Mutations in an antibody Fv against a bacterial IraD/Gp25-like domain-containing protein

Target sequence: MTRGMSRDSGKELKGIDHLRQSITDILTTPVGTRVWRRDYGSRLPRLVDRPINQSLIVDLVAATAEALDRWEPRLKLEKVRIVSASAAGQVELNLIGYYIPEGRRITLEGLVVS

Starting Fv, with VH and VL each numbered sequentially: VH: QVQLQESGPGLVKPSETLSLTCTVSGGSISILSDQWGWIRQPPGKGLEWIGSIYYDGRALYNPSLKSRVTISVDTSKNQFSLKMNSMTAADTAVYYCARLTLGFSRYRSKSYYYYFDYWGQGTLVTVSS VL: QSALTQPPSVSGAPGQRVAISCTGSSANIGAGNYVHWYQQLPRTAPKLLIYGNNQRPSGVPDRFSGSQSGTSASLVITGLQPEDEADYFCQSYDSSTKAEVFGTGTKVTVL

Backbone model:
């Protein structure tokens, strides 16, 4: 049992770690698959099987912004960078935005959606 | 903090080929949504886009220069390059490399655009006998 | 030979407001293509100042603002400071030539 252990830098990182987990859940959950919240999630999982071209890149950015604007109010999203997209249906992306609870801009790298 | 650095000769003879390389550090050139561009600026004058390239080798060129320009990318070295044939005195300029990044706006009928967010320091190329 | 026209120079005293116009055509700004602005301090590379007509990247003071209407765009500097003395370039995409195009450039002088 670990009682009384705390680390101030760990508390801040846990806050952003929780944000990262929420974002990953939102983006990887196909819209319509959550019984008690049918509109929760994103359309990203249904996009990742399409041929890789500029139209897909634009759609990936739009789908990310739509989902996070609706479901993650702690982040005011400013930018999405599509790092890679594979024929196996995996997308890696980086997000830049304003993290409202701490009043600062952050970058979330290495977010994978499949 | 992506950094770009141009390298190549500062002096080129008329009719010869300019060859420049841009080395990218602090980030990967292999980003699907990015383009990598070349821009030039004659001394005391404005900026002219030469062309840009995606990391998969798809290149876009200024139509006024397309007949004599080739842009290439070497992902293994995290570099991209410019070749410009048939140089003349009018091509004397500072040459910049830069990253073009994809922007998104939710509030306009056109939702997407590219802009230059990081620039190299530039390298002066003089075309002289 | 740029597609976008800017005044060659504007000037103002410290604390004043200056505006820089960027005039395009129906093939670029008038086609709904976005305008971006770059600041070039003496003997340095250009630096992104405004993107997407009116967005400021991190680190750019709010005294810089951009707008777009019709075939034109404008950069406004309020509270002009000596360090704002630089060349300013607008940039957009030209749909007819499929080329990135820059403005002719404006030198801002602080009196």
């Amino acid at each position: 049992m670990t009682r009384g252990m705390s680390r101030d830098s760990g508390k801040e990182l846990k806050g952003i770690d929780h944000l990262r987990q929420s974002i990953t859940d939102i983006l990887t959950t196909p819209v319509g698959t959550r019984v008690w919240r049918r509109d929760y999630g994103s359309r990203l999982p249904r996009l990742v099987d399409r041929p890789i071209n500029q139209s897909l890149i634009v759609d990936l950015v739009a789908a990310t912004a739509e989902a996070l604007d609706r479901w993650e109010p702690r982040l005011k999203l400013e930018k999405v960078r599509i790092v890679s997209a594979s024929a196996a249906g995996q997308v890696e992306l980086n997000l830049i935005g304003y993290y409202i609870p701490e009043g600062r801009r952050i970058t979330l790298e290495g977010l994978v959606v499949s | 903090q992506v950094q770009l650095q141009e390298s190549g000769p500062g002096l080129v003879k008329p009719s010869e080929t300019l060859s420049l390389t841009c080395t990218v550090s602090g980030g990967s050139i292999s980003i699907l949504s990015d383009q990598w561009g070349w821009i030039r600026q004659p001394p005391g004058k404005g900026l002219e886009w030469i062309g840009s390239i995606y990391y998969d080798g798809r290149a876009l060129y200024n139509p006024s220069l397309k007949s004599r320009v080739t842009i290439s990318v070497d992902t293994s070295k995290n570099q991209f390059s410019l070749k410009m044939n048939s140089m003349t005195a009018a091509d004397t300029a500072v040459y910049y490399c830069a990253r073009l990044t994809l922007g998104f706006s939710r509030y306009r009928s056109k939702s997407y655009y590219y802009y230059f967010d990081y620039w190299g320091q530039g390298t002066l190329v003089t075309v002289s006998s | 030979q740029s597609a976008l026209t800017q005044p060659p120079s504007v000037s103002g005293a410290p604390g004043q407001r200056v505006a820089i116009s960027c005039t395009g055509s129906s093939a670029n700004i008038g086609a709904g293509n976005y305008v971006h602005w770059y600041q070039q301090l003496p003997r340095t590379a250009p630096k992104l100042l405004i993107y997407g007509n009116n967005q400021r990247p991190s680190g750019v003071p709010d005294r810089f603002s951009g707008s777009q209407s019709g075939t034109s765009a404008s950069l406004v500097i309020t509270g002009l400071q000596p360090e704002d003395e630089a060349d300013y370039f607008c940039q957009s995409y030209d749909s007819s030539t499929k080329a990135e195009v820059f403005g002719t450039g404006t030198k801002v002088t602080v009196l």

All structures and binding effects described here are computed, and only experiments could confirm them.

(1) VH Y54Q is expected to enhance affinity over the starting Fv and becomes the current lead. In CDR-H2, VH Tyr54 hydrogen-bonds to target Gln54, whereas the smaller glutamine only grazes it. The bond is evidently dispensable, but the contacts do not explain the gain.

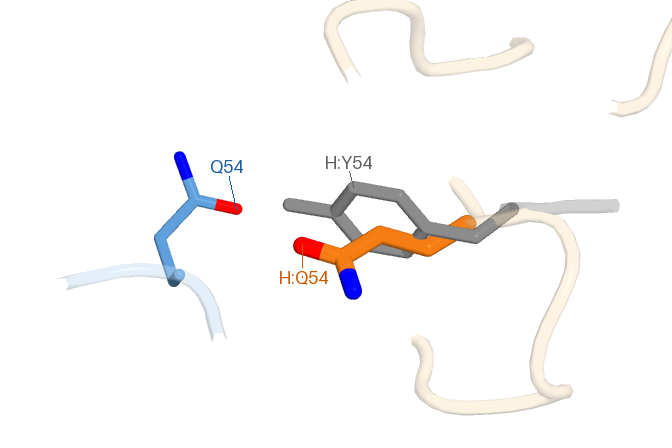
VH Y54Q beside target Gln54, with the old side chain in gray, the new one in orange and the target in blue. Each close-up shows one of several predicted models, with close polar atoms joined by dashes; the text counts only contacts that most of the models share.

(2) VH L32F/S33D/G103E is predicted to bind far worse than the current lead and is dropped. In CDR-H1, VH Phe32 keeps leucine's hydrophobic contacts but loses the backbone hydrogen bond to target Val83, while VH Asp33 loses serine's backbone-to-backbone bond with target Ile82. In CDR-H3, VH Glu103 gains a salt bridge to target Lys79, but VH Phe104 leaves target Leu77, Glu78 and Lys79. Poorer strand pairing and packing probably outweigh the new bridge.

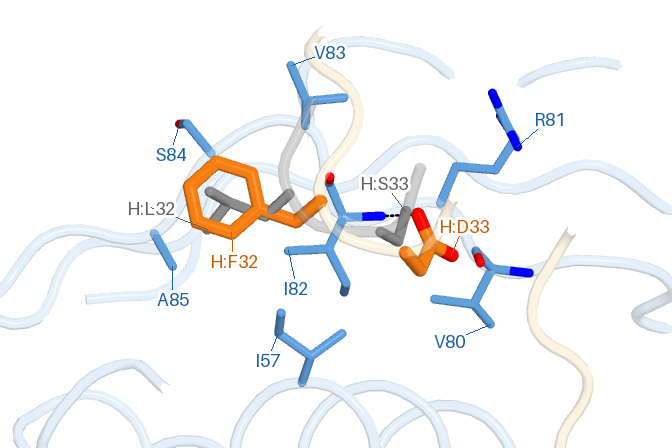
VH L32F/S33D with target Ile57 and Val80 through Ala85.

(3) VH I31G/D34I/Y114N underperforms the current lead by a wide margin in silico and is discarded. The original side chains provide, respectively, packing against target Arg81 and Val83, a salt bridge to target Arg81 and a hydrogen bond to target Gln54. The mutant cannot be placed reliably on the target, so its contacts are unknown.

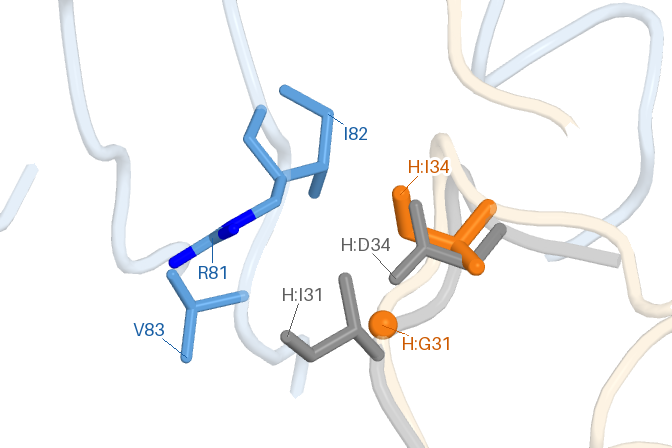
VH I31G/D34I with target Arg81, Ile82 and Val83.

(4) VH R58Y/Y114I/Y115F comes out far behind in the prediction, and the current lead stands. VH position 58 makes no stable contact with either side chain. In CDR-H3, VH Ile114 cannot reproduce tyrosine's hydrogen bond to target Gln54, and VH Phe115 rests against target Lys79 without the hydroxyl that bonded to it. VH Thr101 also loses its bond to that lysine, so a depleted polar network may be responsible.

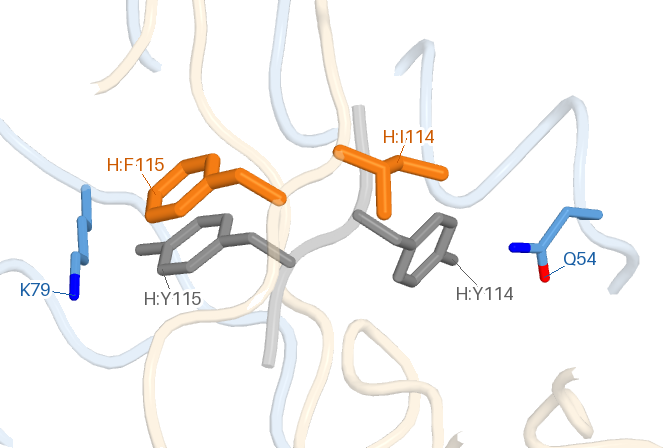
VH Y114I/Y115F with target Gln54 and Lys79.

(5) VH I31V/T101D/K110R is predicted to bind better and takes over as the current lead. VH Val31 retains contact with target Val83 but not Arg81. VH Asp101 replaces threonine's hydrogen bonds to target Lys79 and Arg81 with salt bridges, and VH Arg110 pairs with target Asp59, where lysine had no lasting contact. VH Tyr55 also engages the target's Ile52–Asn53 loop. Better charge complementarity is a plausible cause, although no mutation is tested alone.

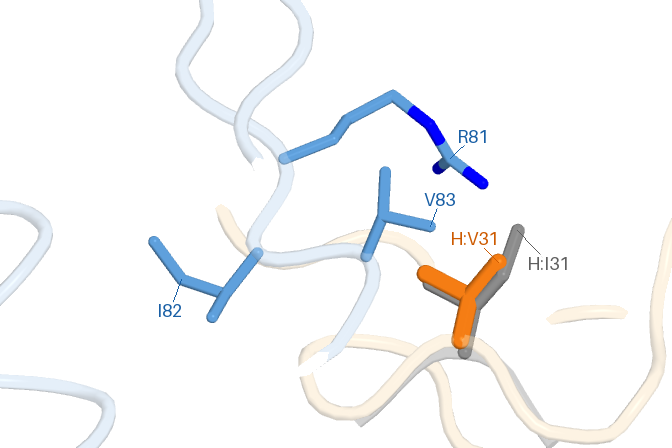
VH I31V with target Arg81, Ile82 and Val83.

(6) VH S33T/L102I/Y114Q is expected to reduce affinity sharply and is not kept. VH Thr33 adds packing against target Ile57 and Arg81 but loses the backbone-to-backbone bond with Ile82, and VH Leu32 loses its bond to target Val83. Threonine's extra methyl group may disturb the strand pairing. VH Ile102, like leucine, makes only glancing contact, while VH Gln114 fails to maintain the hydrogen bond to target Gln54.

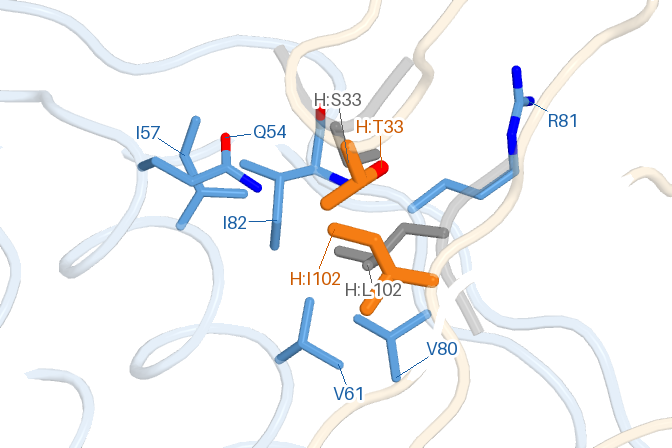
VH S33T/L102I with target Gln54, Ile57, Val61 and Val80 through Ile82.

(7) VH S33D/D34K is much less likely to bind, by the model, and is set aside. VH Asp34 forms a salt bridge with target Arg81, whereas lysine brings a positive charge close to both Lys79 and Arg81. VH Asp33 still bonds to the target Ile82 backbone, but the backbone-to-backbone bonds of VH positions 32 and 33 disappear. Repulsion and lost pairing probably both contribute.

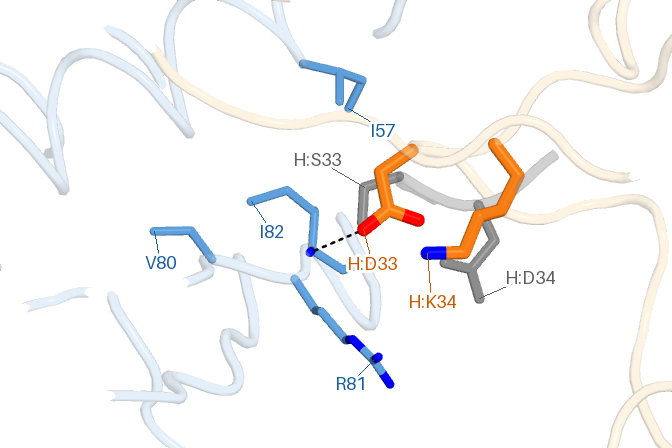
VH S33D/D34K with target Ile57, Val80, Arg81 and Ile82.

(8) VH L60K/S109P outperforms the current lead in silico and replaces it. Neither position has a stable target contact before or after, and VH Tyr55 loses a hydrogen bond to the target Asn53 backbone. Proline might stiffen CDR-H3 favorably, but the contacts offer no explanation.

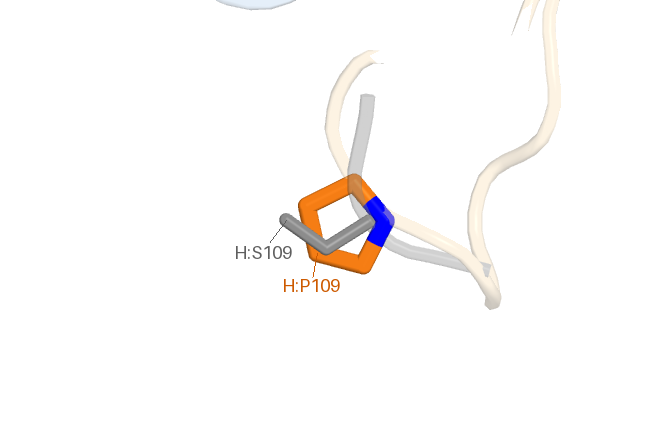
VH S109P, with no target residue close enough to be drawn.

(9) VH S33W is predicted to bind far worse and is rejected. VH Ser33 nestles against target Ile82 and hydrogen-bonds to its backbone, whereas tryptophan yields no dependable binding pose. This single mutation suggests that the site cannot accommodate a bulky ring, in keeping with the disturbed pairing in mutants carrying aspartate or threonine.

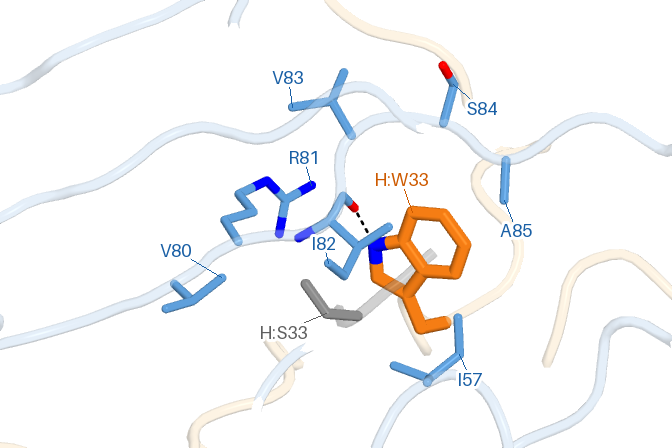
VH S33W with target Ile57 and Val80 through Ala85.

(10) VH F104N/Y114S with VL S58Y falls far behind in the prediction, leaving the current lead in place. VH Phe104 lies between the target's helix (Val61, Ala65) and strand (Leu77 through Lys79), a surface that the smaller, polar asparagine hardly reaches. VH Ser114 loses the bond to target Gln54, and the bridge from VH Asp101 to target Arg81 breaks. VL position 58 only brushes target Arg105 in either form, so the VH mutations are the likelier cause.

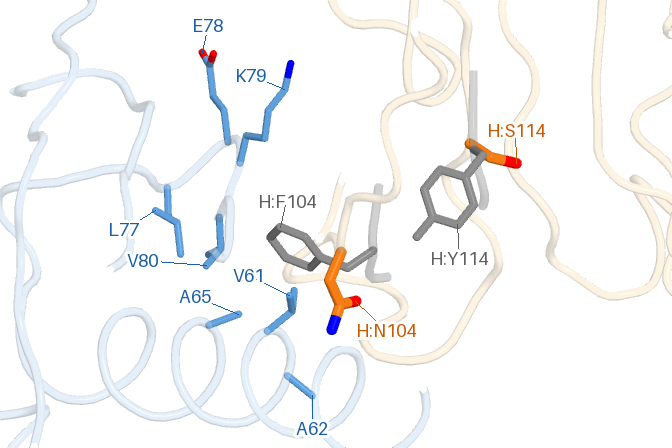
VH F104N/Y114S with target Val61, Ala62, Ala65 and Leu77 through Val80.

(11) VH D34E/D101R/Y112G is expected to reduce affinity and is not carried forward. VH Glu34 preserves the salt bridge to target Arg81. VH Arg101, however, trades aspartate's bridges for likely repulsion from target Lys79 and Arg81, and VH Gly112 gives up tyrosine's packing against target Val58. Either change could account for the decline.

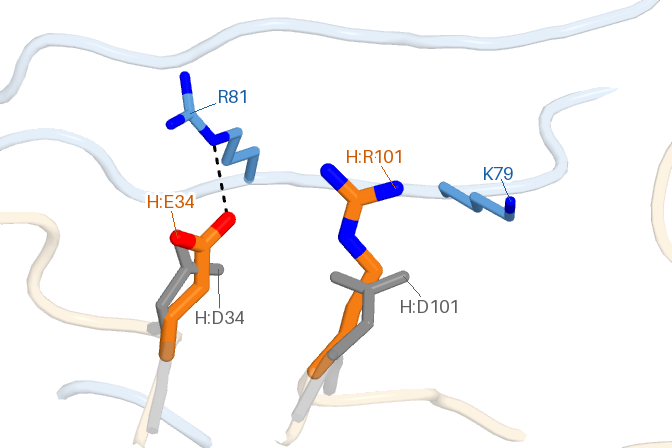
VH D34E/D101R with target Lys79 and Arg81.

(12) VH Y55F/Y115F comes out about level in the prediction, so the current lead is retained. VH Phe55 keeps the ring contacts with target Ile52 and Ile57 and adds Asn53, while VH Phe115 loses the hydrogen bond to target Lys79. Neither hydroxyl appears essential, which suggests that Y115F is not the main problem in mutant 4.

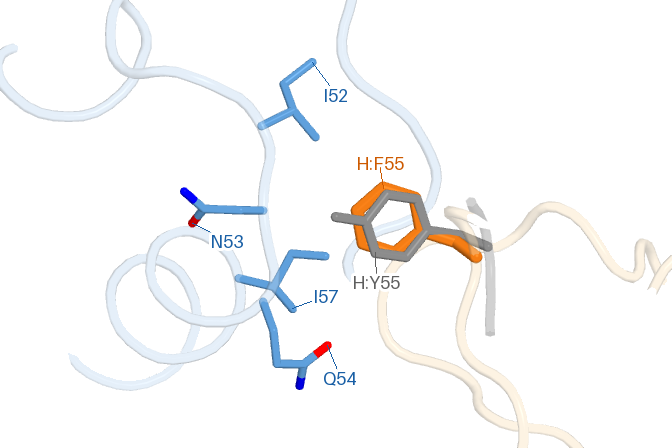
VH Y55F with target Ile52, Asn53, Gln54 and Ile57.

(13) VH L32N/D101T underperforms heavily in silico and is dropped. VH Asn32 keeps the backbone pairing and adds a hydrogen bond to the target Ala85 backbone, but loses leucine's packing against Ile57 and Ala85. VH Thr101 offers a hydrogen bond to target Lys79 in place of the bridges to Lys79 and Arg81. Intact pairing apparently cannot compensate for these hydrophobic and ionic losses.

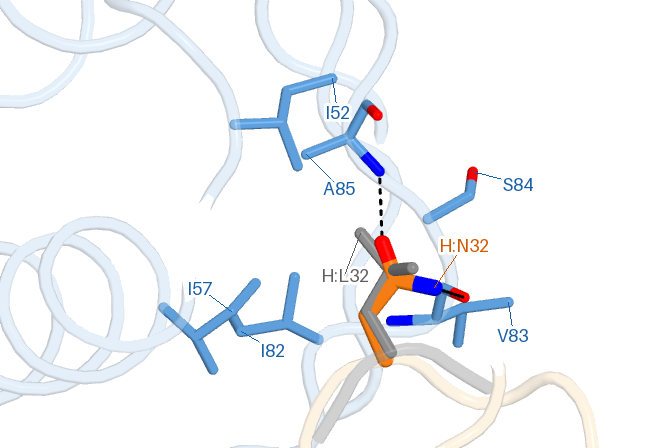
VH L32N with target Ile52, Ile57 and Ile82 through Ala85.

(14) VH R99E leaves predicted affinity essentially unchanged and is not adopted. VH Arg99 sits near the like-charged target Arg81, whereas glutamate forms a salt bridge with it, and VH Asp117 gains a bridge to target Lys79. These favorable-looking contacts do not explain the flat result; VH Asp34 and Asp101 may already satisfy this basic patch.

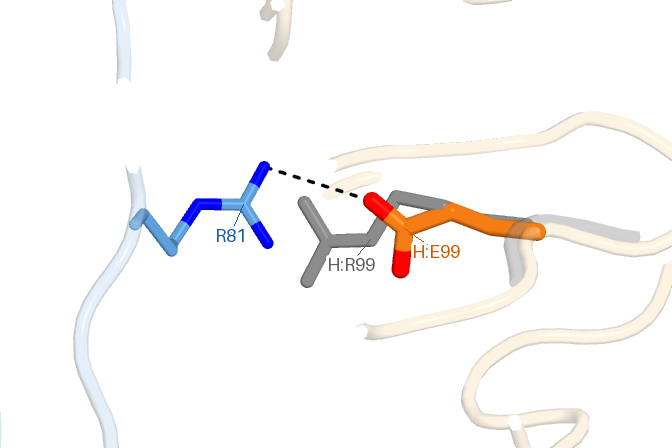
VH R99E with target Arg81.

(15) VH V31I/D101T/R110K is less likely to bind, by the model, and the current lead is kept. It reverses the mutations of mutant 5. VH Ile31 regains contact with target Arg81, and VH Lys110 this time maintains the bridge to target Asp59. The clearest loss is at VH Thr101, where hydrogen bonds replace the bridges to target Lys79 and Arg81, which supports a role for aspartate without isolating it.

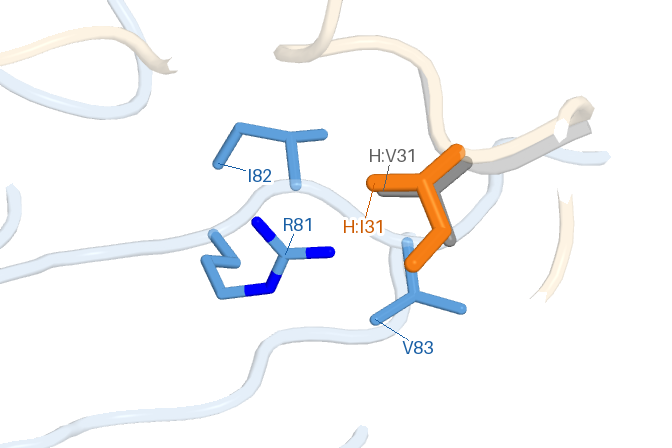
VH V31I with target Arg81, Ile82 and Val83.

(16) VH L102W/F104G is predicted to bind much worse and is discarded. VH Trp102 packs against target Ile57 and Val61, which leucine merely skims, and gains a backbone hydrogen bond to target Lys79. VH Gly104, however, loses all of phenylalanine's contacts. Together with mutant 10, this suggests that a large hydrophobic side chain matters at VH position 104.

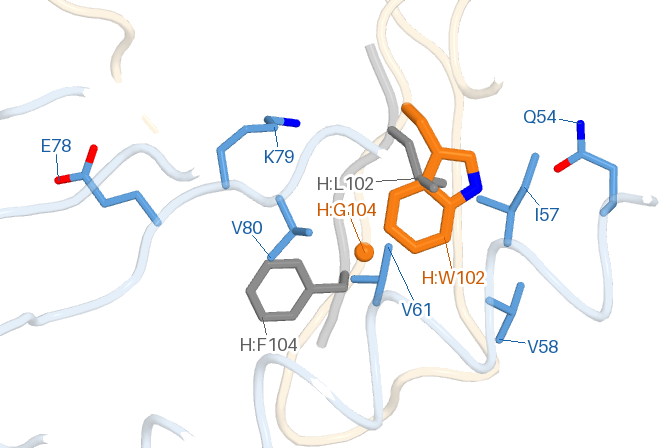
VH L102W/F104G with target Gln54, Ile57, Val58, Val61 and Glu78 through Val80.

The best design overall is mutant 8, which carries VH I31V/Y54Q/L60K/T101D/S109P/K110R. It has a confidently modelled interface and is predicted to bind far better than the starting Fv.

Final sequence: VH: QVQLQESGPGLVKPSETLSLTCTVSGGSISVLSDQWGWIRQPPGKGLEWIGSIQYDGRAKYNPSLKSRVTISVDTSKNQFSLKMNSMTAADTAVYYCARLDLGFSRYRPRSYYYYFDYWGQGTLVTVSS VL: QSALTQPPSVSGAPGQRVAISCTGSSANIGAGNYVHWYQQLPRTAPKLLIYGNNQRPSGVPDRFSGSQSGTSASLVITGLQPEDEADYFCQSYDSSTKAEVFGTGTKVTVL

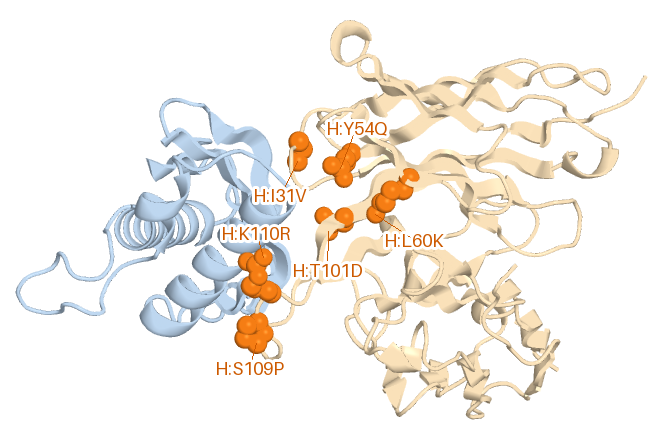
The final complex, with the target in pale blue, the Fv in pale orange and side chains that differ from the start as orange spheres.

Against this target, the predictions favor a CDR-H1 that pairs with the backbone of target Ile82 and Val83, using hydrophobic VH Leu32 and small VH Ser33. They favor acidic side chains at VH positions 34 and 101, facing target Lys79 and Arg81, although another at VH position 99 adds no clear benefit. In CDR-H3, they favor VH Phe104 across the helix and strand, and VH Tyr114 bonded to target Gln54. Every mutant replacing either fares much worse, though always alongside other mutations.

In the final model, basic VH Arg106 and Arg110 meet target Asp69 and Asp59, and aromatic VH Tyr55 and Tyr112 cover target Ile52, Ile57 and Val58. VL Tyr51 and Arg56 contact target Lys79 and Arg105, respectively. The hydroxyls of VH Tyr55 and Tyr115 appear optional. The predictions argue against anything larger than serine at VH position 33, positive charge at VH positions 34 and 101, and small or polar replacements for VH Leu32 and Phe104.